Substitutions in a nanobody designed against a Sutterella NosL family protein

The target is a NosL family protein from Sutterella, possibly a single domain of it: MNFTARLAGVAAALCLSFGTVAADNGTQPITDQDQCHSCDMWITKYPGPKAEIVTKSGHVYKFCSTKCMTCTLLRRGESDKIAGIWVNDMVGNDWEHPDATFIDAKTAWYVQGSSRKATMGKSLASFSTEEAAVAFRKEFGGTLYRWNDLTKEILGCKVPKKPTVPME

The starting nanobody (VHH), numbered sequentially along its chain, is: QVQLQESGGGLVQAGGSLRLSCAASGTLEDFFLVGWYRQAPGKERELVAGINSDGITVYADSVKSRFTISRDNAKNTVYLQMNSLKPEDTAVYYCAAREFLSPVYRYWGQGTQVTVSS

Modelled complex:
Amino acid sequence: MNFTARLAGVAAALCLSFGTVAADNGTQPITDQDQCHSCDMWITKYPGPKAEIVTKSGHVYKFCSTKCMTCTLLRRGESDKIAGIWVNDMVGNDWEHPDATFIDAKTAWYVQGSSRKATMGKSLASFSTEEAAVAFRKEFGGTLYRWNDLTKEILGCKVPKKPTVPME
Amino acid sequence: QVQLQESGGGLVQAGGSLRLSCAASGTLEDFFLVGWYRQAPGKERELVAGINSDGITVYADSVKSRFTISRDNAKNTVYLQMNSLKPEDTAVYYCAAREFLSPVYRYWGQGTQVTVSS
Repeated sequence: MNFTARLAGVAAALCLSFGTVAADNGTQPITDQDQCHSCDMWITKYPGPKAEIVTKSGHVYKFCSTKCMTCTLLRRGESDKIAGIWVNDMVGNDWEHPDATFIDAKTAWYVQGSSRKATMGKSLASFSTEEAAVAFRKEFGGTLYRWNDLTKEILGCKVPKKPTVPME
Repeated sequence: QVQLQESGGGLVQAGGSLRLSCAASGTLEDFFLVGWYRQAPGKERELVAGINSDGITVYADSVKSRFTISRDNAKNTVYLQMNSLKPEDTAVYYCAAREFLSPVYRYWGQGTQVTVSS
């Protein structure tokens, strides 16, 4: 009777062969159609690491740079709508055209203030390993940080002058 | 709540200039990005220019160098200076604003018509 042949052929091979880690974190590739959530700049026109915020509803907000996203979060706080905060992993990645490799921003190693430029001039480079961050700093300069060390002052975030009249 | 009101549209000959104003009322502390959009008949609405809370600007390629977006914090107003106008700039122009982590521009003005005659 053919009951044993039914289970072996179809489900196991398809379920186990993919390991869809990037899709599981909810991030999306950045395309030429994407604009920065913070400034509406066309994201792929600029070099350097990109960033994404994934909400609990599954919506993805894309940013033209790690610095742009991080300054925004430092100014506005981390809303309880956020499920994950993601930055490009620049280990083995192309500075001019980063691929879709994203890592948890809170676990990353950062180099601030190197000679490598990003969307807004000075960059905040992000790496999955300390060794890669140290190598980057040796070549391009800058200072190593972890997520919890980052401040508006360290990043040089522009803080708008108090809006003269809020658009209520 | 926030209300946006455009002004400054009208009829102008090609090569002329107009200055659009977007006056805001209500509470804007959560406003993150203010943009000018336009929609010509039969076409999709498109971004013309944007300015964020840090003063960073972006322009559509079709208007770059001819249009300038600016912000007057004292008057709570965003401007679009439009120079060297062309017939293809004819559209309804909208001011819009978006909050942090909003998937849509929630606040829109009613629009102002710009007509450029040859």

All structures and binding effects described here are computed, and only experiments could confirm them.

The first mutant, Pro103 to Trp in the nanobody's CDR3, is predicted to impair binding. The proline rests against His59 on a target strand, whereas the mutant cannot be placed on the target with confidence. The indole may be too bulky, or the loop may need proline's rigidity. The starting design remains the parent.

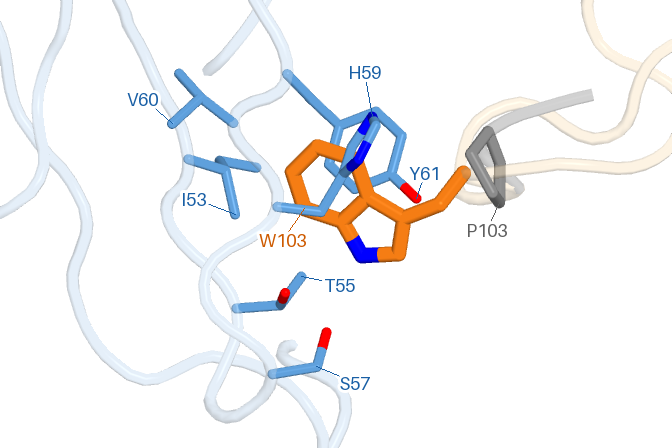
Pro103 to Trp, overlaid on the parent's pose near target His59 and Tyr61, with the old side chain gray, the new one orange and target residues blue. Throughout, dashed lines are the polar contacts of just the one model drawn; some don't hold up in repeat predictions, and the text doesn't count them.

Ser53 to Asp, in CDR2, is predicted to improve binding. The serine only grazes target Arg75 and Pro160. The aspartate lies against Arg75 and forms salt bridges with both Arg75 and Arg76, while the nanobody's neighboring Asp54 also settles against Arg75. The gain probably comes from offering a carboxylate to this positively charged stretch of helix. This mutant becomes the parent.

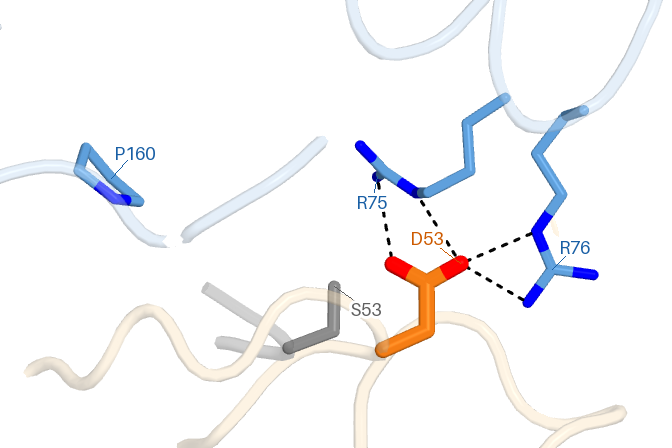
Ser53 to Asp with target Arg75, Arg76 and Pro160.

With Phe32 to Ile in CDR1, the design ranks better. The ring spans target His37, Ser38, Thr72 and Arg76, while the isoleucine keeps only Ser38. Elsewhere, the nanobody's Phe100 reaches target Ile53, and its Asp53 stops packing against Arg75. Lost contacts do not readily explain a gain, although a smaller side chain may let CDR3 seat more comfortably. Ile32 is carried forward.

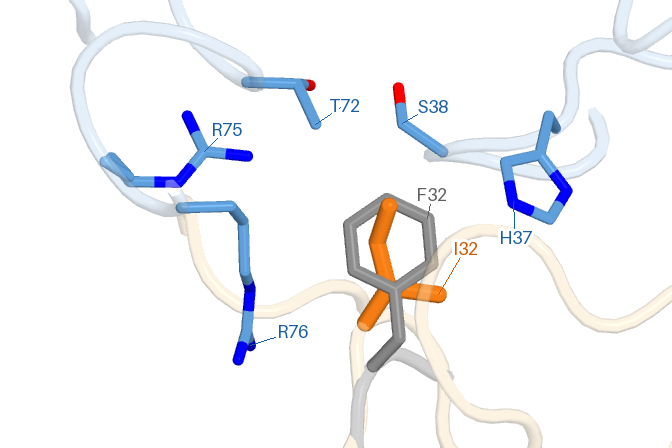
Phe32 to Ile with target His37, Ser38, Thr72 and Arg76.

Combining Phe100 to Met with Pro103 to Leu in CDR3 is predicted to impair binding severely. In the parent, Phe100 sits among target His37, Ile53, Thr72, Leu73 and Arg76, and Pro103 touches His59 and Tyr61. The mutant has no reliable pose. Both rings give way to flexible chains, so either substitution could be responsible, and neither is kept.

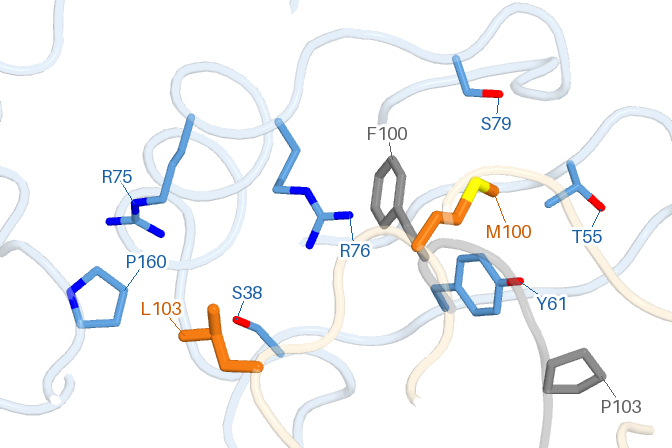
Phe100 to Met and Pro103 to Leu with target Ser38, Tyr61, Arg75 and Arg76.

The CDR2 mutant Asn52 to Gly ranks far worse. The asparagine lies against target Ser38 and hydrogen bonds to its backbone, and with glycine the binding mode becomes uncertain. Removing the side chain eliminates that bond and may also loosen the loop that presents the nanobody's Asp53 and Asp54. Asn52 stays.

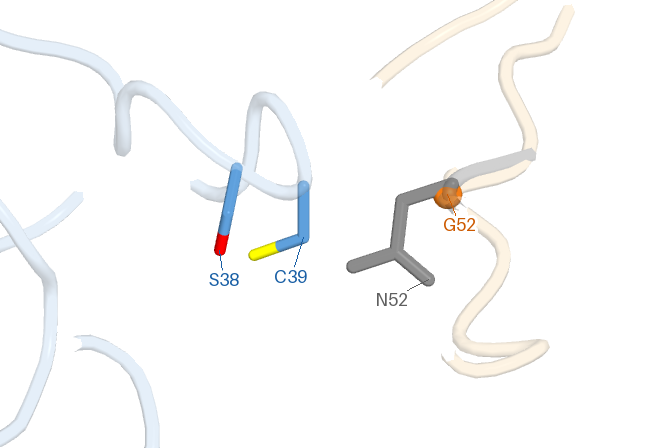
Asn52 to Gly, overlaid on the parent's pose beside target Ser38 and Cys39.

Ser102 to Arg, in CDR3, leaves predicted binding essentially unchanged. The serine makes only marginal contact with target His37 and Tyr61, and the arginine brings a positive charge close to target Lys81. Small rearrangements elsewhere, including the nanobody's Asp54 meeting target Lys158, may offset any repulsion. The parent is retained.

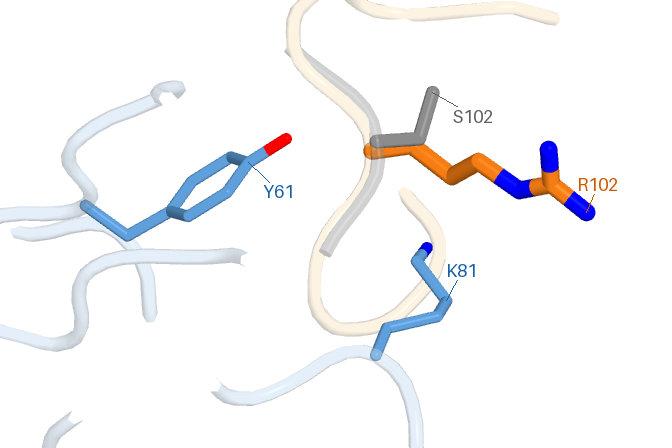
Ser102 to Arg with target Tyr61 and Lys81.

For Asp54 to Asn in CDR2, a large loss of binding is predicted. The aspartate forms a salt bridge with target Arg75, whereas the asparagine lies against Cys71. The whole nanobody shifts, separating its Val58, Phe100 and Leu101 from target Asp40, His37 and Ile53, respectively. Since the amide is almost the same size as the acid, the charge appears to be what holds this position. Asp54 stays.

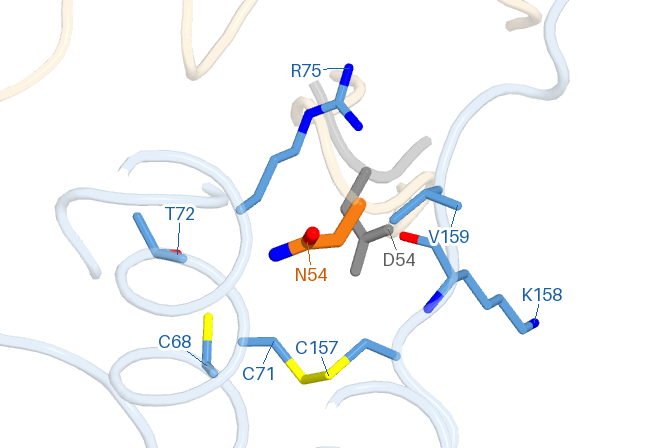
Asp54 to Asn with target Cys71, Arg75 and Lys158.

Gly55 to Asp together with Val58 to Asn, both in CDR2, ranks better. The glycine scarcely reaches target Val159, but the aspartate forms a salt bridge with Lys158. Position 58 trades contact with target Asp40 for contact with Met41. The nanobody's Asp54 now also touches target Cys157 and hydrogen bonds to the Lys158 backbone, and its Asp53 packs against Arg75 again. Closer engagement of this basic region is a plausible cause, though the two substitutions cannot be separated. Both enter the parent.

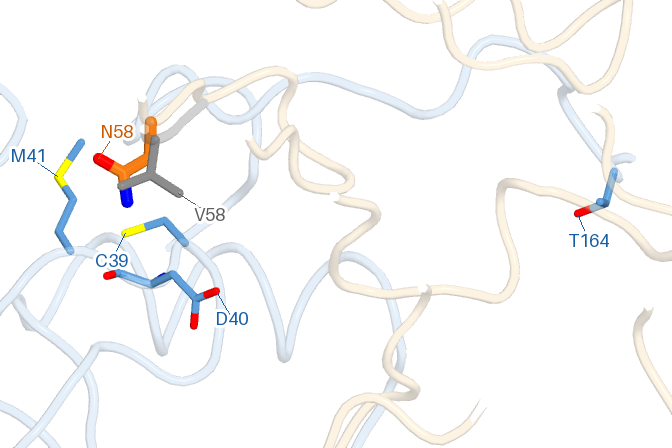
Val58 to Asn with target Cys39, Asp40 and Met41.

Pairing Glu29 to Trp in CDR1 with Asp55 to Tyr in CDR2 makes little difference to predicted binding. The tryptophan preserves the backbone hydrogen bond to target Arg76 and adds contact with Pro160 and Pro163. The tyrosine gives up the Lys158 salt bridge and also lies against Pro160. Aromatic rings pack well on prolines, which may compensate for the lost charge pair. Neither substitution is adopted.

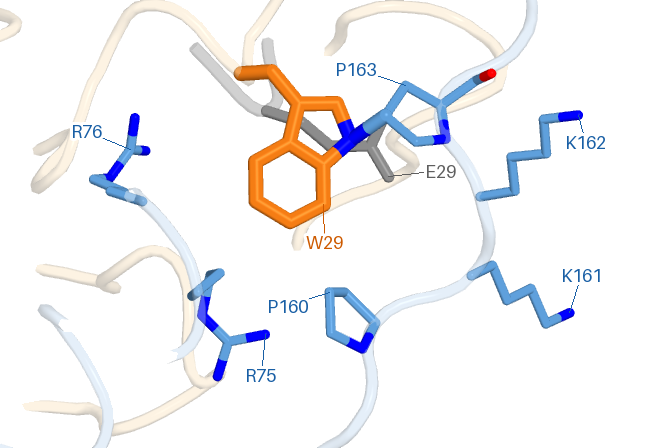
Glu29 to Trp with target Arg76, Pro160 and Pro163.

Leu101 to Phe, in CDR3, is predicted to impair binding greatly. The leucine nestles against target Ile53, Tyr61 and Ile82, with backbone hydrogen bonds to His37 and Tyr61. The phenylalanine keeps Tyr61 and Ile82 and spreads toward Thr55, Ser79, Lys81 and Met167, but leaves Ile53, and the His37 bond passes to the nanobody's Phe100. The ring probably fits the leucine's site poorly despite touching more surface. Leu101 stays.

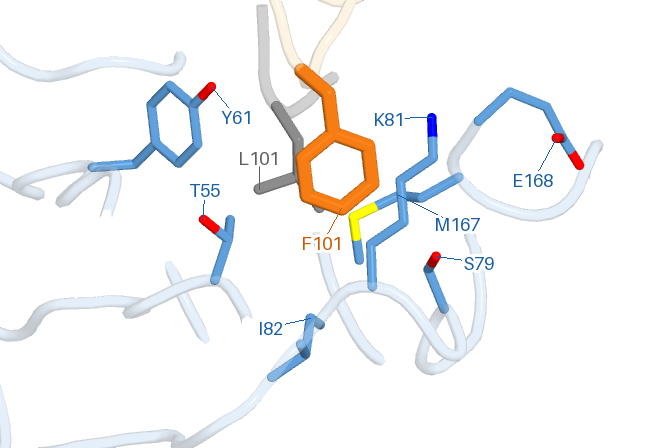
Leu101 to Phe with target Thr55, Tyr61, Lys81 and Ile82.

Substituting Phe31 to Asn in CDR1 gives a mutant that ranks far worse. The phenylalanine's backbone hydrogen bonds to target Arg76, which the asparagine only brushes, and the nanobody's Asp54 loses target Cys157. Because the missing bond belongs to the main chain, the ring may act indirectly by holding CDR1 in shape. The parent is unchanged.

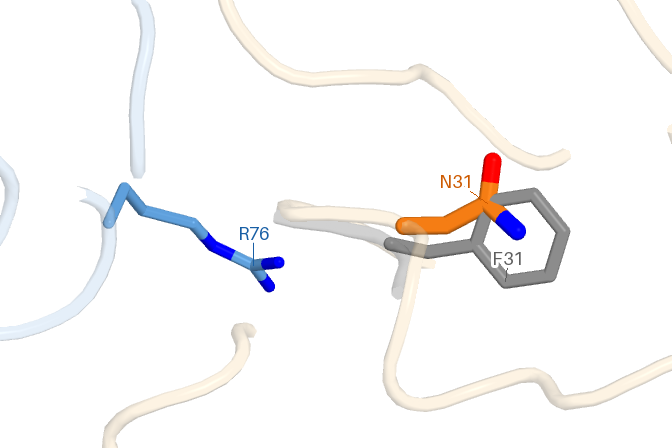
Phe31 to Asn with target Arg76.

Ile32 to Lys in CDR1, made with Phe100 to Tyr in CDR3, is predicted to impair binding sharply. In the parent, Ile32 touches target His37 and Ser38, and Phe100 touches His37, Ile53, Thr72 and Arg76. No dependable pose emerges for the mutant. A lysine near the target's arginines could be repelled, and a tyrosine hydroxyl could be hard to bury, but these effects are not distinguished. Both substitutions are dropped.

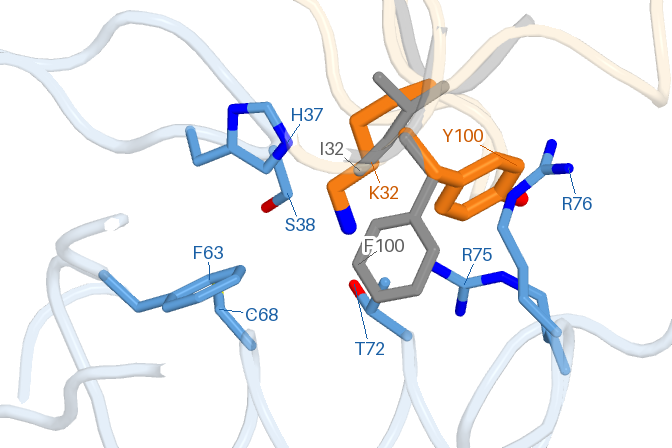
Ile32 to Lys and Phe100 to Tyr, overlaid on the parent's pose near target His37, Ser38, Thr72 and Arg76.

The mutant carrying Leu33 to Phe in CDR1 and Arg98 to Lys in CDR3 ranks better. The phenylalanine keeps the leucine's contacts with target Cys39 and Asp40 and extends to Ser38. The lysine preserves the Asp40 salt bridge and the hydrogen bond to the His37 backbone, and adds one to the Cys36 backbone. The nanobody's Arg106 now pairs with Asp40, and its Leu101 and Ser102 gain backbone bonds to target Lys81 and Tyr61, respectively, although its Asn52 and Tyr105 give up their bonds to the Ser38 backbone and Asp40. Together the substitutions seem to fit this target loop more closely, and both pass into the parent.

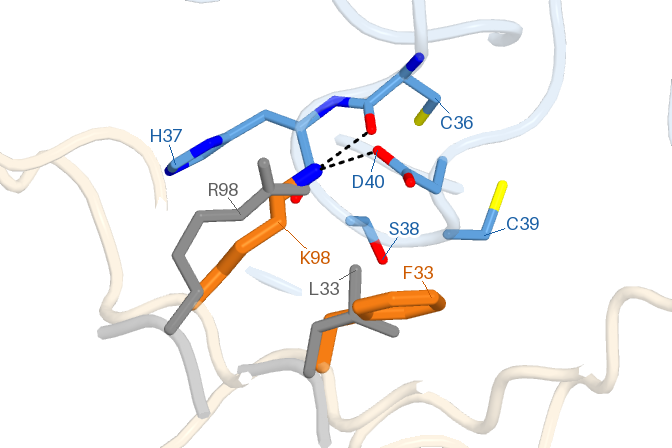
Leu33 to Phe and Arg98 to Lys with target Cys36, His37, Ser38, Cys39 and Asp40.

Lys98 to Tyr with Ser102 to Leu, both in CDR3, ranks much worse. The tyrosine hydrogen bonds to target Asp40 but replaces neither the salt bridge nor the bonds to the Cys36 and His37 backbone. The leucine keeps the serine's main-chain bond to target Tyr61. The pose shifts, and the nanobody's Leu101 loses its bonds to target His37 and Lys81. Removing the lysine is the likelier cause, since position 102 tolerated arginine, but neither substitution is tested alone. The parent stands.

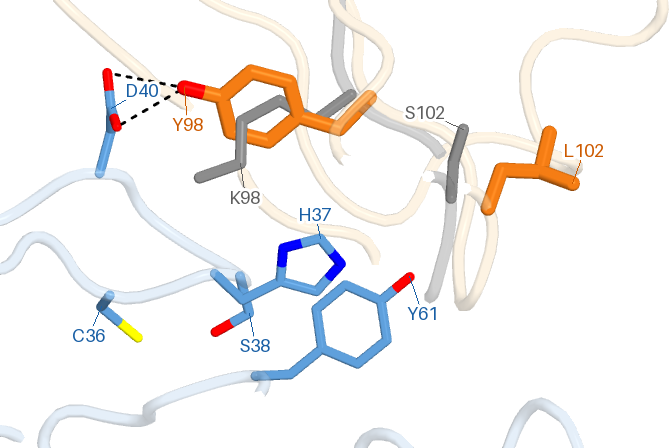
Lys98 to Tyr and Ser102 to Leu with target Cys36, His37, Asp40 and Tyr61.

A steep drop in binding is predicted for Asp30 to Pro plus Ile32 to Gly in CDR1. Position 30 is only loosely in touch with target Arg76 either way. The isoleucine rests on target His37 and Arg76, whereas the glycine hardly meets Ser38 and Arg76. Lost packing, an altered loop backbone or both could account for the result. Neither substitution is kept.

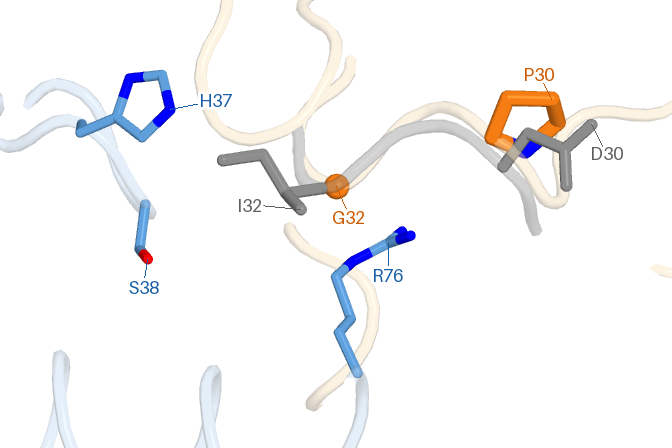
Asp30 to Pro and Ile32 to Gly with target His37, Ser38 and Arg76.

Phe31 to Tyr, in CDR1, ranks about level with the parent. The backbone hydrogen bond to target Arg76 persists, and the hydroxyl finds no new partner on the target. Taken with the asparagine mutant, this suggests that either aromatic ring can support the loop. Phe31 is retained.

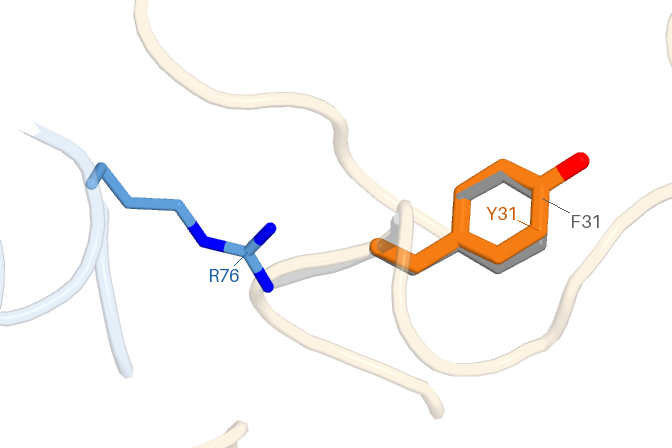
Phe31 to Tyr with target Arg76.

Asp55 to Glu in CDR2, combined with Phe100 to Ile in CDR3, is predicted to impair binding. Despite its identical charge, the longer glutamate loses the salt bridge to target Lys158. The isoleucine keeps target Thr72 and Arg76 but no longer reaches His37, Ile53 or Leu73. Either loss could contribute, and the parent is kept.

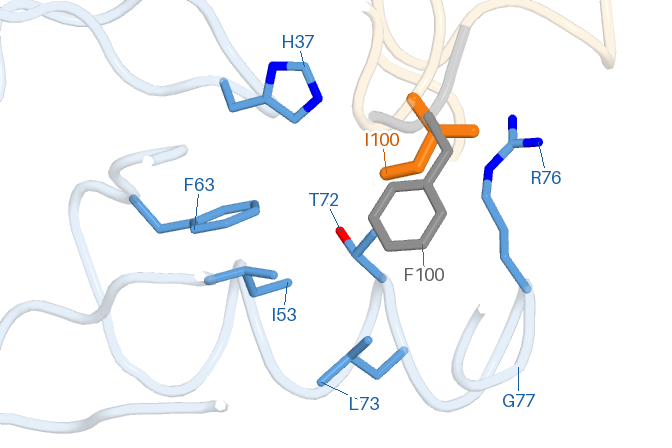
Phe100 to Ile with target His37, Ile53, Thr72, Leu73 and Arg76.

The CDR2 charge reversal Asp54 to Lys ranks far worse. The aspartate pairs with target Arg75, touches Cys157 and Lys158, and hydrogen bonds to the Lys158 backbone. The mutant adopts a different pose, with the lysine against target Met120. Like the asparagine mutant, it points to a need for negative charge here, and it is discarded.

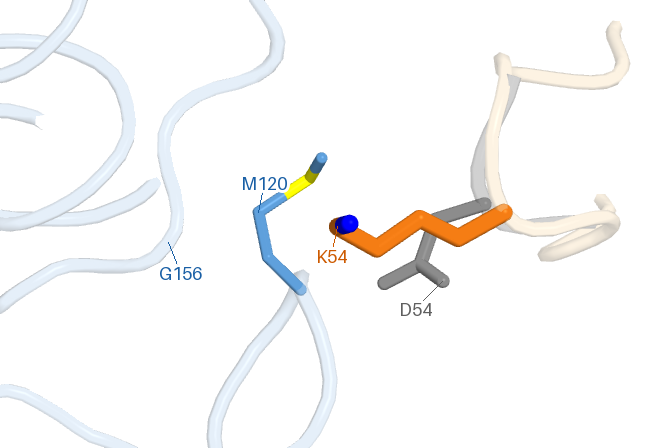
Asp54 to Lys, with the parent overlaid on the mutant's pose near target Met120 and Gly156.

The best design overall carries Phe32 to Ile, Leu33 to Phe, Ser53 to Asp, Gly55 to Asp, Val58 to Asn and Arg98 to Lys. It ranks far better than the starting nanobody and has a confidently predicted interface.

Its sequence is: QVQLQESGGGLVQAGGSLRLSCAASGTLEDFIFVGWYRQAPGKERELVAGINDDDITNYADSVKSRFTISRDNAKNTVYLQMNSLKPEDTAVYYCAAKEFLSPVYRYWGQGTQVTVSS

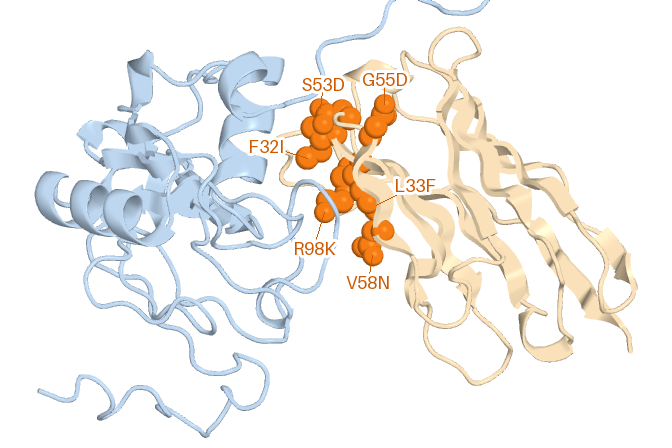
The final complex, with the target pale blue, the nanobody pale orange and side chains that differ from the start as orange spheres.

The predictions favor an acidic CDR2 facing target Arg75, Arg76 and Lys158. Nanobody Asp53 helps on its own, and Asp54 tolerates neither its amide nor lysine. Asp55 suits Lys158, though its individual benefit is less certain. Against the target loop from Cys36 to Met41, the favored nanobody offers Asn52 to Ser38, a positive side chain at position 98 to Asp40, and Phe33 and Asn58 alongside. Lys98, Phe33 and Asn58 are supported only by double mutants.

The nonpolar contacts appear to depend on fit more than size. The predictions favor nanobody Phe100 between target His37, Ile53 and the helix bearing Thr72 and Leu73, although it is never replaced alone. They also favor Leu101 against target Ile53, Tyr61 and Ile82, the compact Ile32, an aromatic residue at position 31, and Pro103. What they argue against is extra bulk at nanobody positions 101 and 103, glycine at 52, a small polar residue at 31 and any loss of negative charge at 54.